The target is a CYTH domain-containing protein.

Target sequence: MSQEIEIEVKSLVTEQAFHHLIQKVNYSVEHAVTQKNHYFETADFILKSKRSALRIREKEGNYTLTLKEPNNKPEQEGLLETHQMLSLNEAEHAINTGELPSGEVCEQLMQLGVNVDSLTYLGTLTTSRIEGEYENGILCFDKSTYLDQVDYEVEFEGSTLSHAQSVIENLLTSANLSQAPTPNKVERFFDRKQQLSS

Starting binder: QKRFSEESRQQLAYIQMLFDLSDSFFQEIVEKIREAAEKYPDRSADDFVEAFVEIYENGRFSSGAQLLQAFIEKYLQ

Computed backbone of the complex, before any changes:
């Protein structure tokens, strides 16, 4: 069995603290890597009611349509993910109209009991990440833009939770901050979208 | 080992989705839940899935590692 266990801790920070910490650790915004996740849903949030999510990920010139749903086989835990690569034209059409291309994801949506014709584009969560080695782990600065919001996060991935927690606490304390736990990025996106619904 | 109920499997998968957990880290969570059920034989693995979800719902965790550590501290120490 794989022994790759990733231990990460996160904190929201202010825009001022975000940039201060980047300078303190001597990272450069020129090294930022951007990823976009375009979310789809029905008007009555049927995917959420089925504990599922549907998105197109745009990263490094690739567009991947993904449905995440609970694995419903009785002896298996976790997610079932159905992936379908899209052309640029297919991705743009889906974002502009809510129409998904036919294929494996649409077939799986129908098995899940979702009317594919009722899907619409909800919005995009864009994350710009700067990362590097720090204190025997990986330190990340995430700027996330979604809907009418911009959030700033510091992440640290370490070897143990104690290690990761110690590093992030020391870094934040050096900037007169304390750790600010909060819902994750995807949760914040969907919460804001529901707040804005009319 | 005993199977999780349908509701427990759906709750665990939802946690994996919310925190975007790798399969390997997610399996660590499953292992710790089963370990708690072994330590407390009068409670089922499904009872500890409910306990895990309750910790999530009553707290503010921005990472799965922090959530898992809270569960470990409550039931496995």
């Amino acid at each position: 069995m794989s022994q790759e266990i990733e231990i990460e801790v996160k904190s929201l920070v202010t825009e001022q603290a975000f940039h201060h910490l980047i300078q303190k650790v001597n990272y450069s915004v020129e090294h930022a890597v951007t990823q976009k996740n375009h979310y789809f849903e029905t008007a009555d949030f049927i995917l959420k009611s089925k504990r599922s999510a549907l998105r197109i990920r745009e990263k490094e010139g690739n567009y991947t349509l993904t449905l995440k749903e609970p694995n419903n086989k009785p002896e298996q835990e976790g997610l079932l993910e159905t992936h379908q690569m899209l052309s640029l034209n297919e991705a743009e059409h889906a974002i502009n109209t809510g129409e998904l291309p036919s294929g494996e994801v649409c077939e799986q949506l129908m098995q899940l009991g979702v009317n594919v014709d009722s899907l619409t584009y909800l919005g995009t969560l864009t994350t710009s990440r700067i990362e590097g080695e720090y204190e025997n782990g990986i330190l990340c600065f995430d700027k996330s833009t979604y809907l009418d919001q911009v959030d700033y996060e510091v992440e640290f991935e370490g070897s143990t939770l104690s290690h990761a927690q110690s590093v992030i606490e020391n870094l934040l304390t050096s900037a007169n901050l304390s750790q600010a736990p909060t819902p994750n990025k995807v949760e914040r996106f969907f919460d804001r979208k529901q707040q804005l619904s009319s | 080992q005993k199977r999780f109920s349908e509701e427990s499997r759906q709750q665990l998968a939802y946690i994996q989705m919310l925190f975007d957990l790798s399969d390997s880290f997610f399996q660590e969570i499953v292992e710790k839940i089963r370990e708690a059920a072994e330590k407390y034989p009068d409670r089922s693995a499904d009872d500890f899935v409910e306990a895990f979800v309750e910790i999530y719902e009553n707290g503010r965790f921005s990472s799965g590692a922090q959530l898992l550590q809270a569960f470990i501290e409550k039931y496995l120490q």

All structures and binding effects described here are computed predictions, not experimental findings.

## Mutant 1

The predicted affinity conferred by the binder substitutions Arg3→Phe, Arg9→Lys and Leu18→Arg trails that of the starting design, which remains the incumbent, or best design so far. Lys9 hydrogen-bonds to the target backbone at Lys73 and Gln76, giving up arginine's packing and hydrogen bond at target Pro74. Arg18 gains a salt bridge to target Glu187, but binder Glu7 loses its bridge to target Arg51. The new polar contacts apparently do not repay the losses.

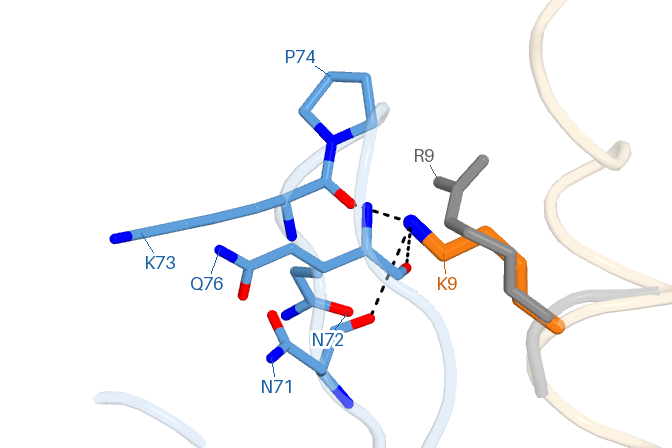
Arg9→Lys near target Lys73, Pro74 and Gln76, with the old side chain gray, the new one orange and target residues blue. These views use one predicted model apiece and draw its polar contacts as dashes; a bond that most other predictions lack is treated as absent in the text.

## Mutant 2

Compared with the incumbent, Glu7→Lys, Arg9→His and Phe25→Lys are predicted to reduce affinity sharply. No reliable binding arrangement emerges, so only the old contacts offer clues. Phe25 lies against target Ile5 and Ile7, a hydrophobic patch ill suited to a charge, and histidine may be too short to replace Arg9 at target Pro74.

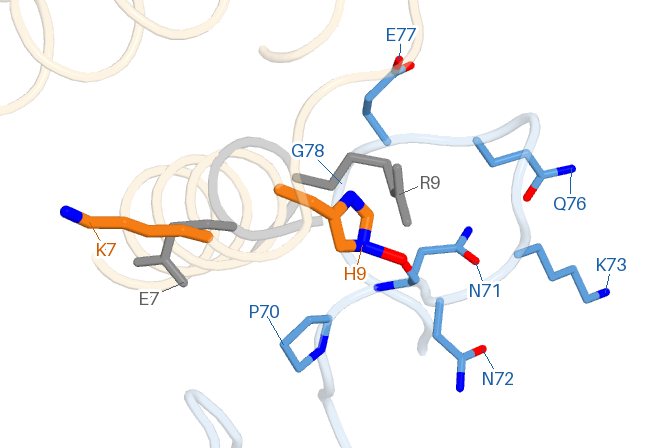
Arg9→His and Glu7→Lys, with target residues including Asn72, Lys73 and Gln76.

## Mutant 3

When Phe4→Ile, Gln10→Tyr and Arg34→Ile are modeled, the complex is greatly destabilized. Target Glu77 loses both the packing of Phe4 and its salt bridge with Arg34, and neither isoleucine makes a lasting contact. Tyr10 still touches target Pro70 but lacks glutamine's hydrogen bond to target Arg51. Any of these losses could contribute.

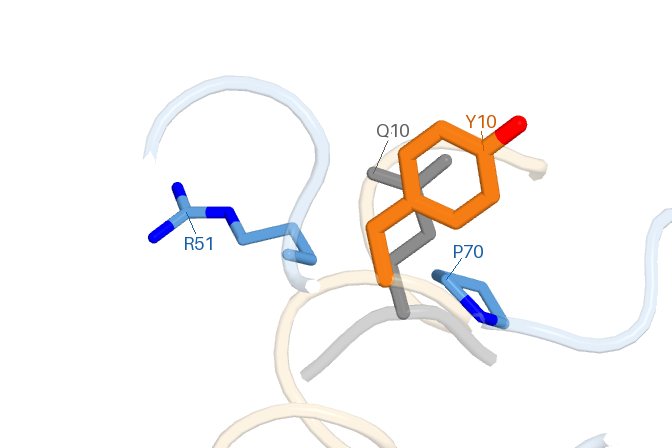
Gln10→Tyr beside target Arg51 and Pro70.

## Mutant 4

The computed affinity conferred by Arg9→Glu, Ser24→His and Ser62→Met falls far below the incumbent's, and the binder's placement becomes uncertain. Glu9 cannot donate arginine's hydrogen bond to the backbone of target Pro74. The small serines also bond to target backbone, Ser24 at Glu4 and Ser62 at Lys10, where larger side chains may not fit.

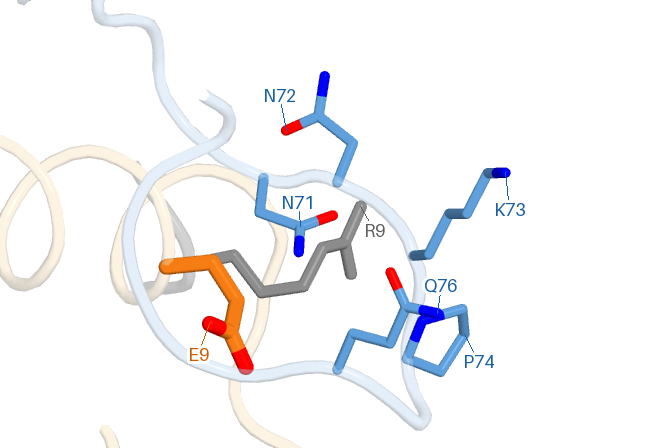
Arg9→Glu by the target loop containing Asn72, Lys73 and Pro74.

## Mutant 5

Gln11→Glu, Tyr40→His and Arg60→Lys are predicted to enhance affinity over the incumbent. In the first helix, Gln11 only grazes target Arg51, whereas Glu11 forms a salt bridge with it, replacing the one from binder Glu7. Lys60 settles against target Pro181, and His40 makes no lasting target contact. A better placed partner for the arginine is a plausible explanation, though not an isolated one. All three substitutions carry forward.

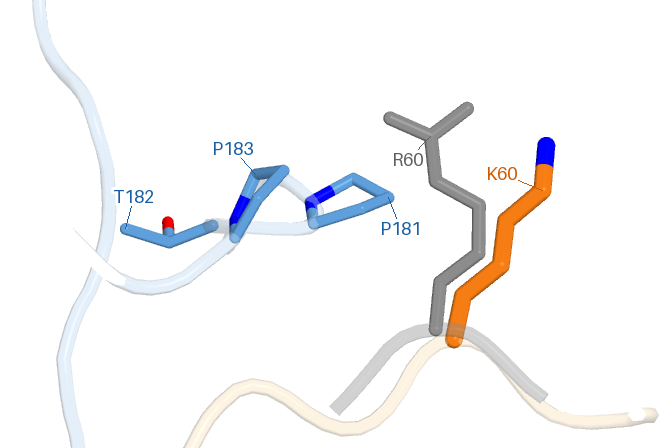
Arg60→Lys beside target Pro181, Thr182 and Pro183.

## Mutant 6

Modeling Glu11→Ala, Gln16→Glu and Met17→Trp strongly destabilizes the complex, leaving no dependable structure. Alanine cannot keep the new salt bridge to target Arg51. Flexible Met17 nestles among target Ser52, Lys68 and Leu79, where a rigid indole may be too large, while Glu16 puts a charge where glutamine bonds to the backbone of target Leu79.

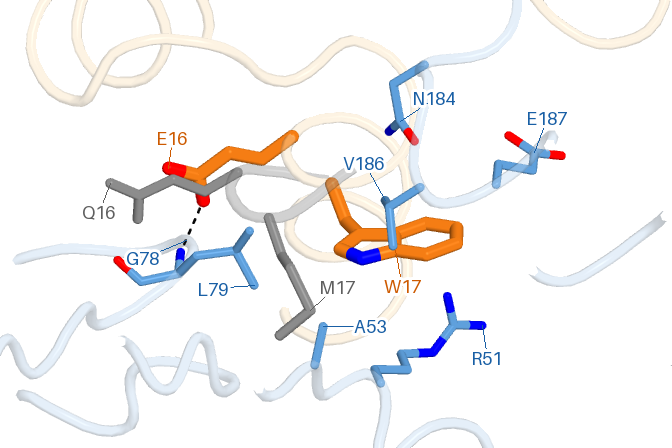
Met17→Trp and Gln16→Glu, with target residues including Arg51, Ala53 and Leu79.

## Mutant 7

The expected affinity with Phe4→Leu, Ser62→Ala and Ala65→Ser roughly equals that of the incumbent, which stays. Leu4 maintains packing on target Glu77, and Ala62 still fits against target Lys10 and Thr182, suggesting that neither the ring nor the hydroxyl is essential. Ser65 exchanges packing on target Ile7 for hydrogen bonds to the target backbone at Glu6 and Glu8.

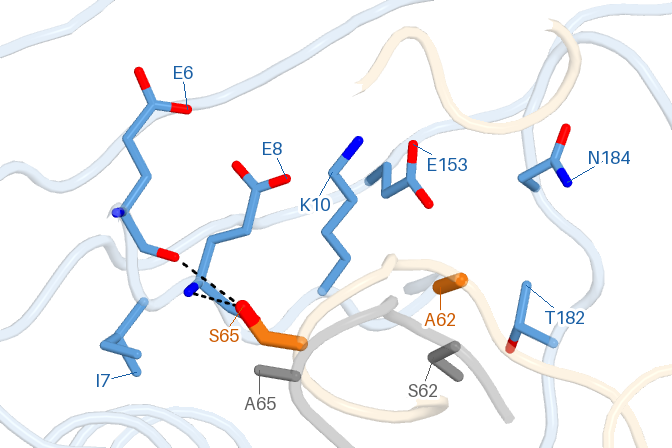
Ser62→Ala and Ala65→Ser, with target residues including Glu6, Ile7, Glu8, Lys10 and Thr182.

## Mutant 8

Relative to the incumbent, Arg3→Gly, Asp20→Ile and Gln69→Val are predicted to reduce affinity greatly, and the binder cannot be placed with confidence. Glycine has no side chain to rest on target Pro74, and valine may fall short of target Leu161, which Gln69 reaches from the fourth helix. Asp20 only brushes target Lys68, although its negative charge may still be useful there.

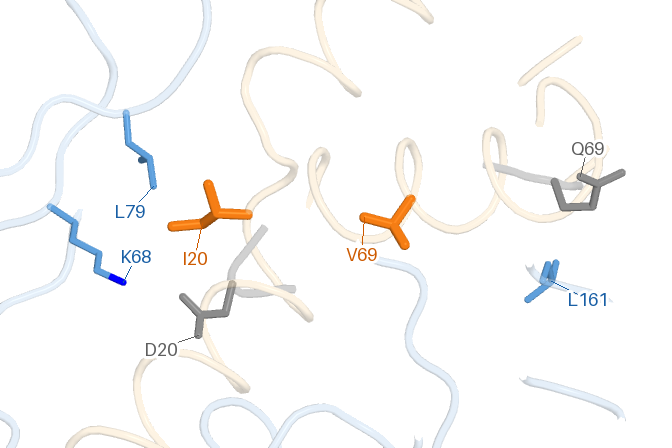
Asp20→Ile and Gln69→Val, laid onto the earlier design's pose, with target Lys68, Leu79 and Leu161.

## Mutant 9

When Arg9→Lys, Phe19→Asp and Gln66→Met are modeled, the complex is destabilized. Lys9 again leaves target Pro74 for the neighboring backbone. Asp19 scarcely reaches target Asn184, against which phenylalanine packs, and the backbone of binder Leu18 loses its hydrogen bond to that same asparagine. Met66 trades a hydrogen bond with target Gln165 for packing there and on target Leu161, which seems insufficient compensation.

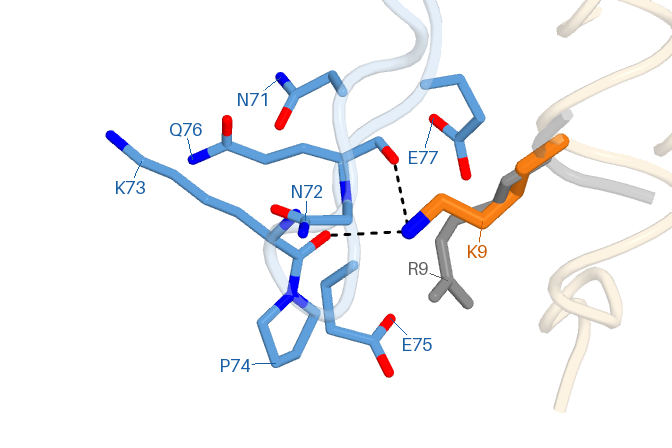
Arg9→Lys alongside the target segment from Asn71 to Glu77.

## Mutant 10

The predicted affinity conferred by Phe4→Lys and Ser22→Glu trails the incumbent's by a wide margin. Lys4 abandons the packing on target Glu77, and binder Arg34 loses its salt bridge there too, so an opposite charge does not guarantee an ion pair. Meanwhile Glu22, replacing a loop serine near target Glu6, comes close to target Glu157 and is probably repelled.

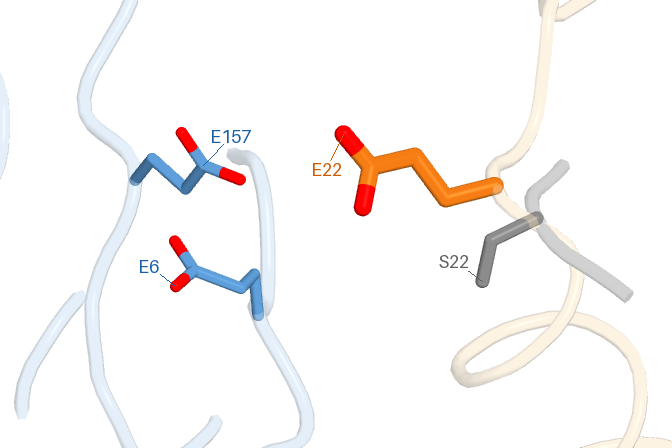
Ser22→Glu with target Glu6 and Glu157.

## Mutant 11

Phe4→Leu and Leu18→Ile are predicted to preserve affinity at about the incumbent's level, and neither is kept. Leu4 again stands in for phenylalanine on target Glu77. Ile18 retains packing on target Glu187 and rests against target Asn184 in place of a backbone hydrogen bond. Both sites appear to tolerate these hydrophobic exchanges.

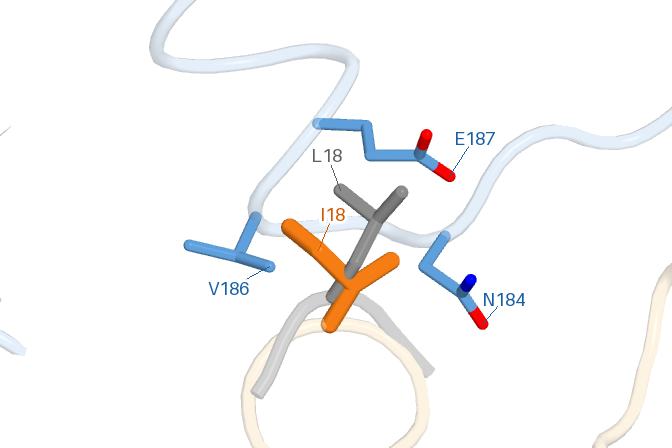
Leu18→Ile beside target Asn184, Val186 and Glu187.

## Mutant 12

With Arg3→Glu, Arg43→Leu and Val49→Ala, the modeled complex is stabilized, and this mutant becomes the incumbent. The contacts do not readily explain why. Glu3 gives up arginine's packing on target Pro74, and binder positions 43 and 49 have no persistent target contact before or after. Binder Gln66 does gain packing on target Leu161, perhaps through a small adjustment of the helices.

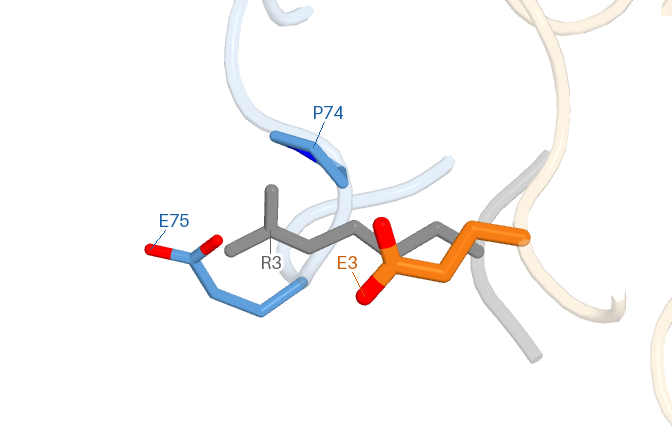
Arg3→Glu with target Pro74 and Glu75.

## Mutant 13

The computed affinity conferred by Arg9→Ile and Ser62→Glu lies far below the incumbent's, with no trustworthy binding geometry. Arg9 now only skims the target loop from Asn71 to Pro74, whereas Ser62 sits against target Lys10 and bonds to the backbone of target Thr182. Glutamate might complement the lysine's charge, but the alanine and methionine mutants suggest that small size matters more here.

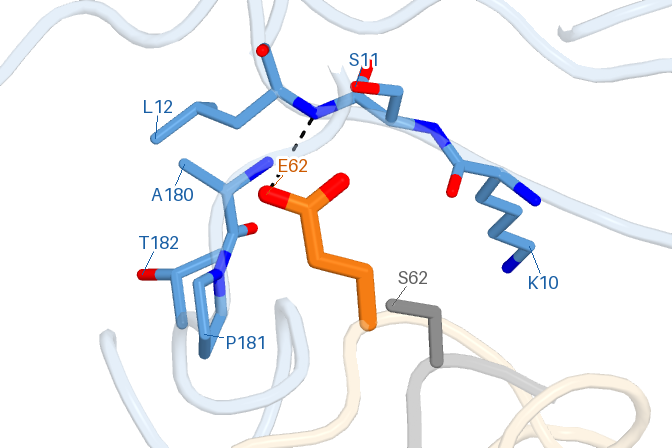
Ser62→Glu, with target residues including Lys10, Pro181 and Thr182.

## Mutant 14

Against the incumbent, Phe4→Tyr, Ser22→Asn and Phe26→Leu are predicted to reduce affinity severely. Although each looks conservative, together they yield no well-defined complex. Both phenylalanines lean on target Glu77, with Phe26 also covering target Gly78, so reshaping the pair may spoil a shared surface. Asn22 may also fail to reproduce serine's hydrogen bonding to target Glu6.

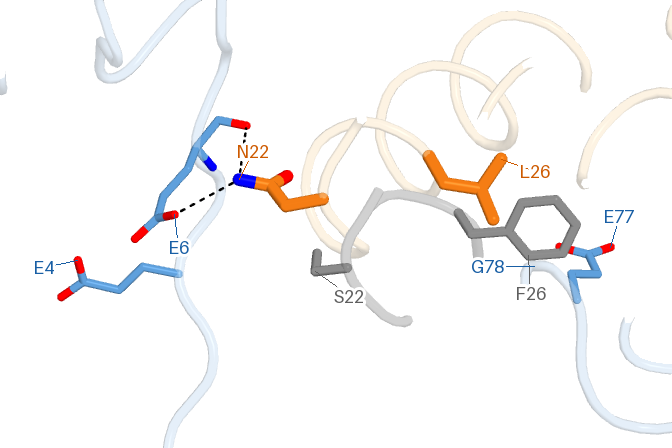
Phe26→Leu and Ser22→Asn with target Glu4, Glu6, Glu77 and Gly78.

## Mutant 15

When Glu3→Leu, Leu18→Lys and Phe19→Leu are modeled, the complex is heavily destabilized and its arrangement is unclear. Glu3 has no lasting target contact to lose, but Leu18 and Phe19 rest on target Glu187 and Asn184, respectively. As with arginine earlier, a positive charge at position 18 may be a poor exchange for hydrophobic packing, even beside a glutamate.

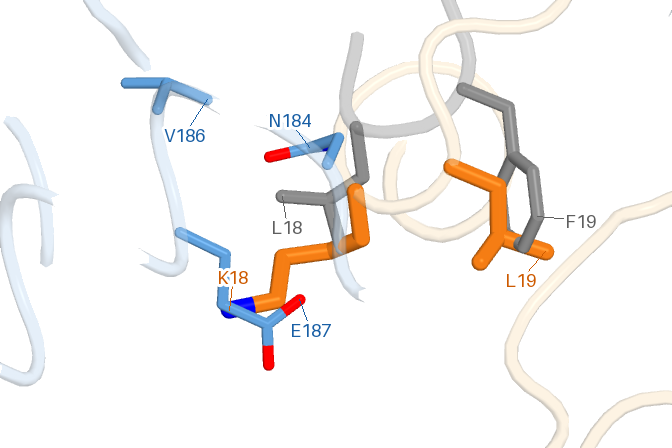
Leu18→Lys and Phe19→Leu near target Asn184, Val186 and Glu187.

## Mutant 16

The predicted affinity conferred by Gln1→Ser and Glu7→Arg exceeds that of the incumbent, and both carry forward. Neither position engages the target steadily, before or after. Binder Glu11 adds packing to its salt bridge with target Arg51, while binder Lys60 slips off target Pro181. Arg7, a helical turn from Glu11, might help orient that glutamate, but the contacts leave the cause open.

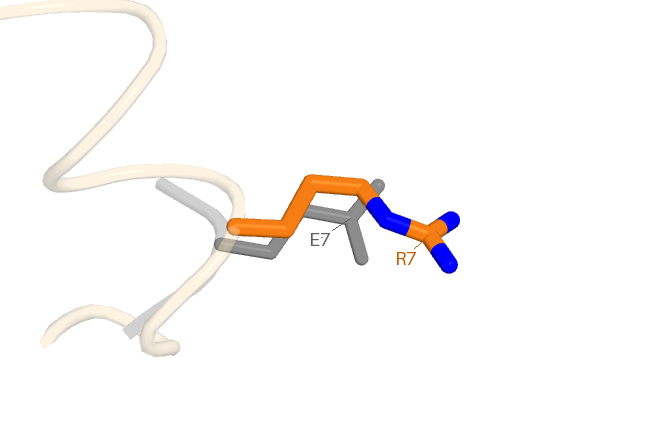
Glu7→Arg, with no target residue close enough to be drawn.

## Mutant 17

Compared with the incumbent, Glu3→Phe, Glu6→Leu and Tyr14→Glu are predicted to reduce affinity drastically, giving no convincing bound structure. Of the replaced binder residues, only Tyr14 holds a steady contact, lying against target Arg51. Glutamate could in principle pair with that arginine, but binder Glu11 already does, so the broad aromatic surface is probably more valuable than another charge.

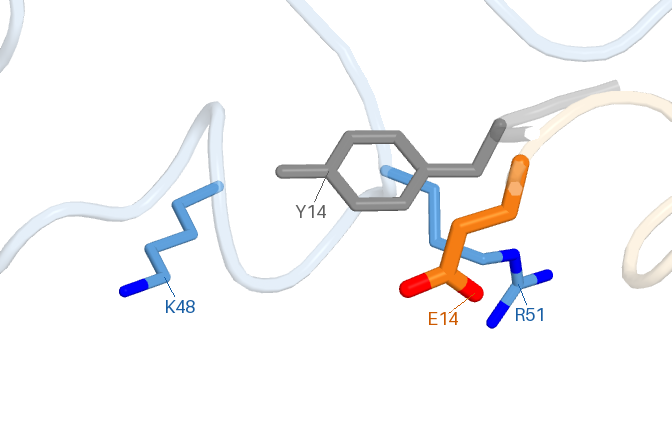
Tyr14→Glu near target Lys48 and Arg51.

## Mutant 18

Modeling Leu18→Ser and Asp20→Gln greatly destabilizes the complex and leaves the binder's position unresolved. Serine is probably too small to replace leucine's packing on target Glu187, and it is less favorable in a helix. Gln20 removes a negative charge near target Lys68, as isoleucine did earlier. The two effects cannot be separated.

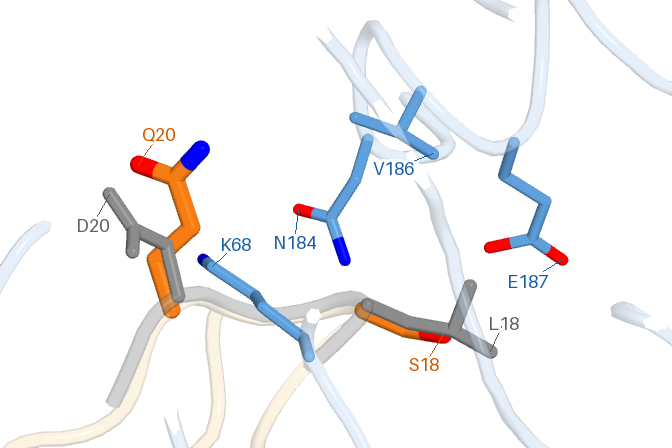
Leu18→Ser and Asp20→Gln with target Lys68, Asn184, Val186 and Glu187.

## What the predictions favor

The best design is mutant 16: SKEFSERSRQELAYIQMLFDLSDSFFQEIVEKIREAAEKHPDLSADDFAEAFVEIYENGKFSSGAQLLQAFIEKYLQ

It carries Gln1→Ser, Arg3→Glu, Glu7→Arg, Gln11→Glu, Tyr40→His, Arg43→Leu, Val49→Ala and Arg60→Lys. Its interface is modeled with confidence, and it is predicted to bind far better than the starting design.

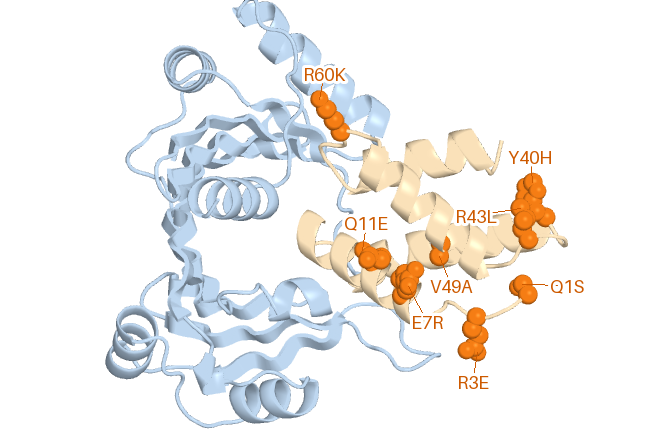
The whole final complex, with the target pale blue, the binder pale orange and side chains that differ from the start as orange spheres.

Because every mutant combines substitutions, preferences at single positions are inferences. The predictions favor a first helix that surrounds target Arg51 with an acid at position 11 and packing from Gln10 and Tyr14. Along the same helix, they favor arginine at 9 by the target loop around Asn72, glutamine at 16 for the backbone of target Leu79, and flexible methionine at 17. Leucine or isoleucine at 18 and phenylalanine at 19 cover target Glu187 and Asn184.

Around target Glu77, the favored binder supplies phenylalanine or leucine at 4, further packing from Phe26 and Val30, and a salt bridge from Arg34. Along the target stretch from Glu6 to Lys10, it uses small side chains: serine at 22 and 63, and serine or alanine at 62 and 65. Binder Gln69 extends the interface to target Leu161.

The predictions disfavor mutants that enlarge binder position 62, replace Arg9 or Asp20, or put an acid at 22 near target Glu157. They also repeatedly disfavor mutants that swap a hydrophobic or aromatic contact for a charge, as at binder positions 4, 14 and 18, even when the target offers the opposite charge nearby.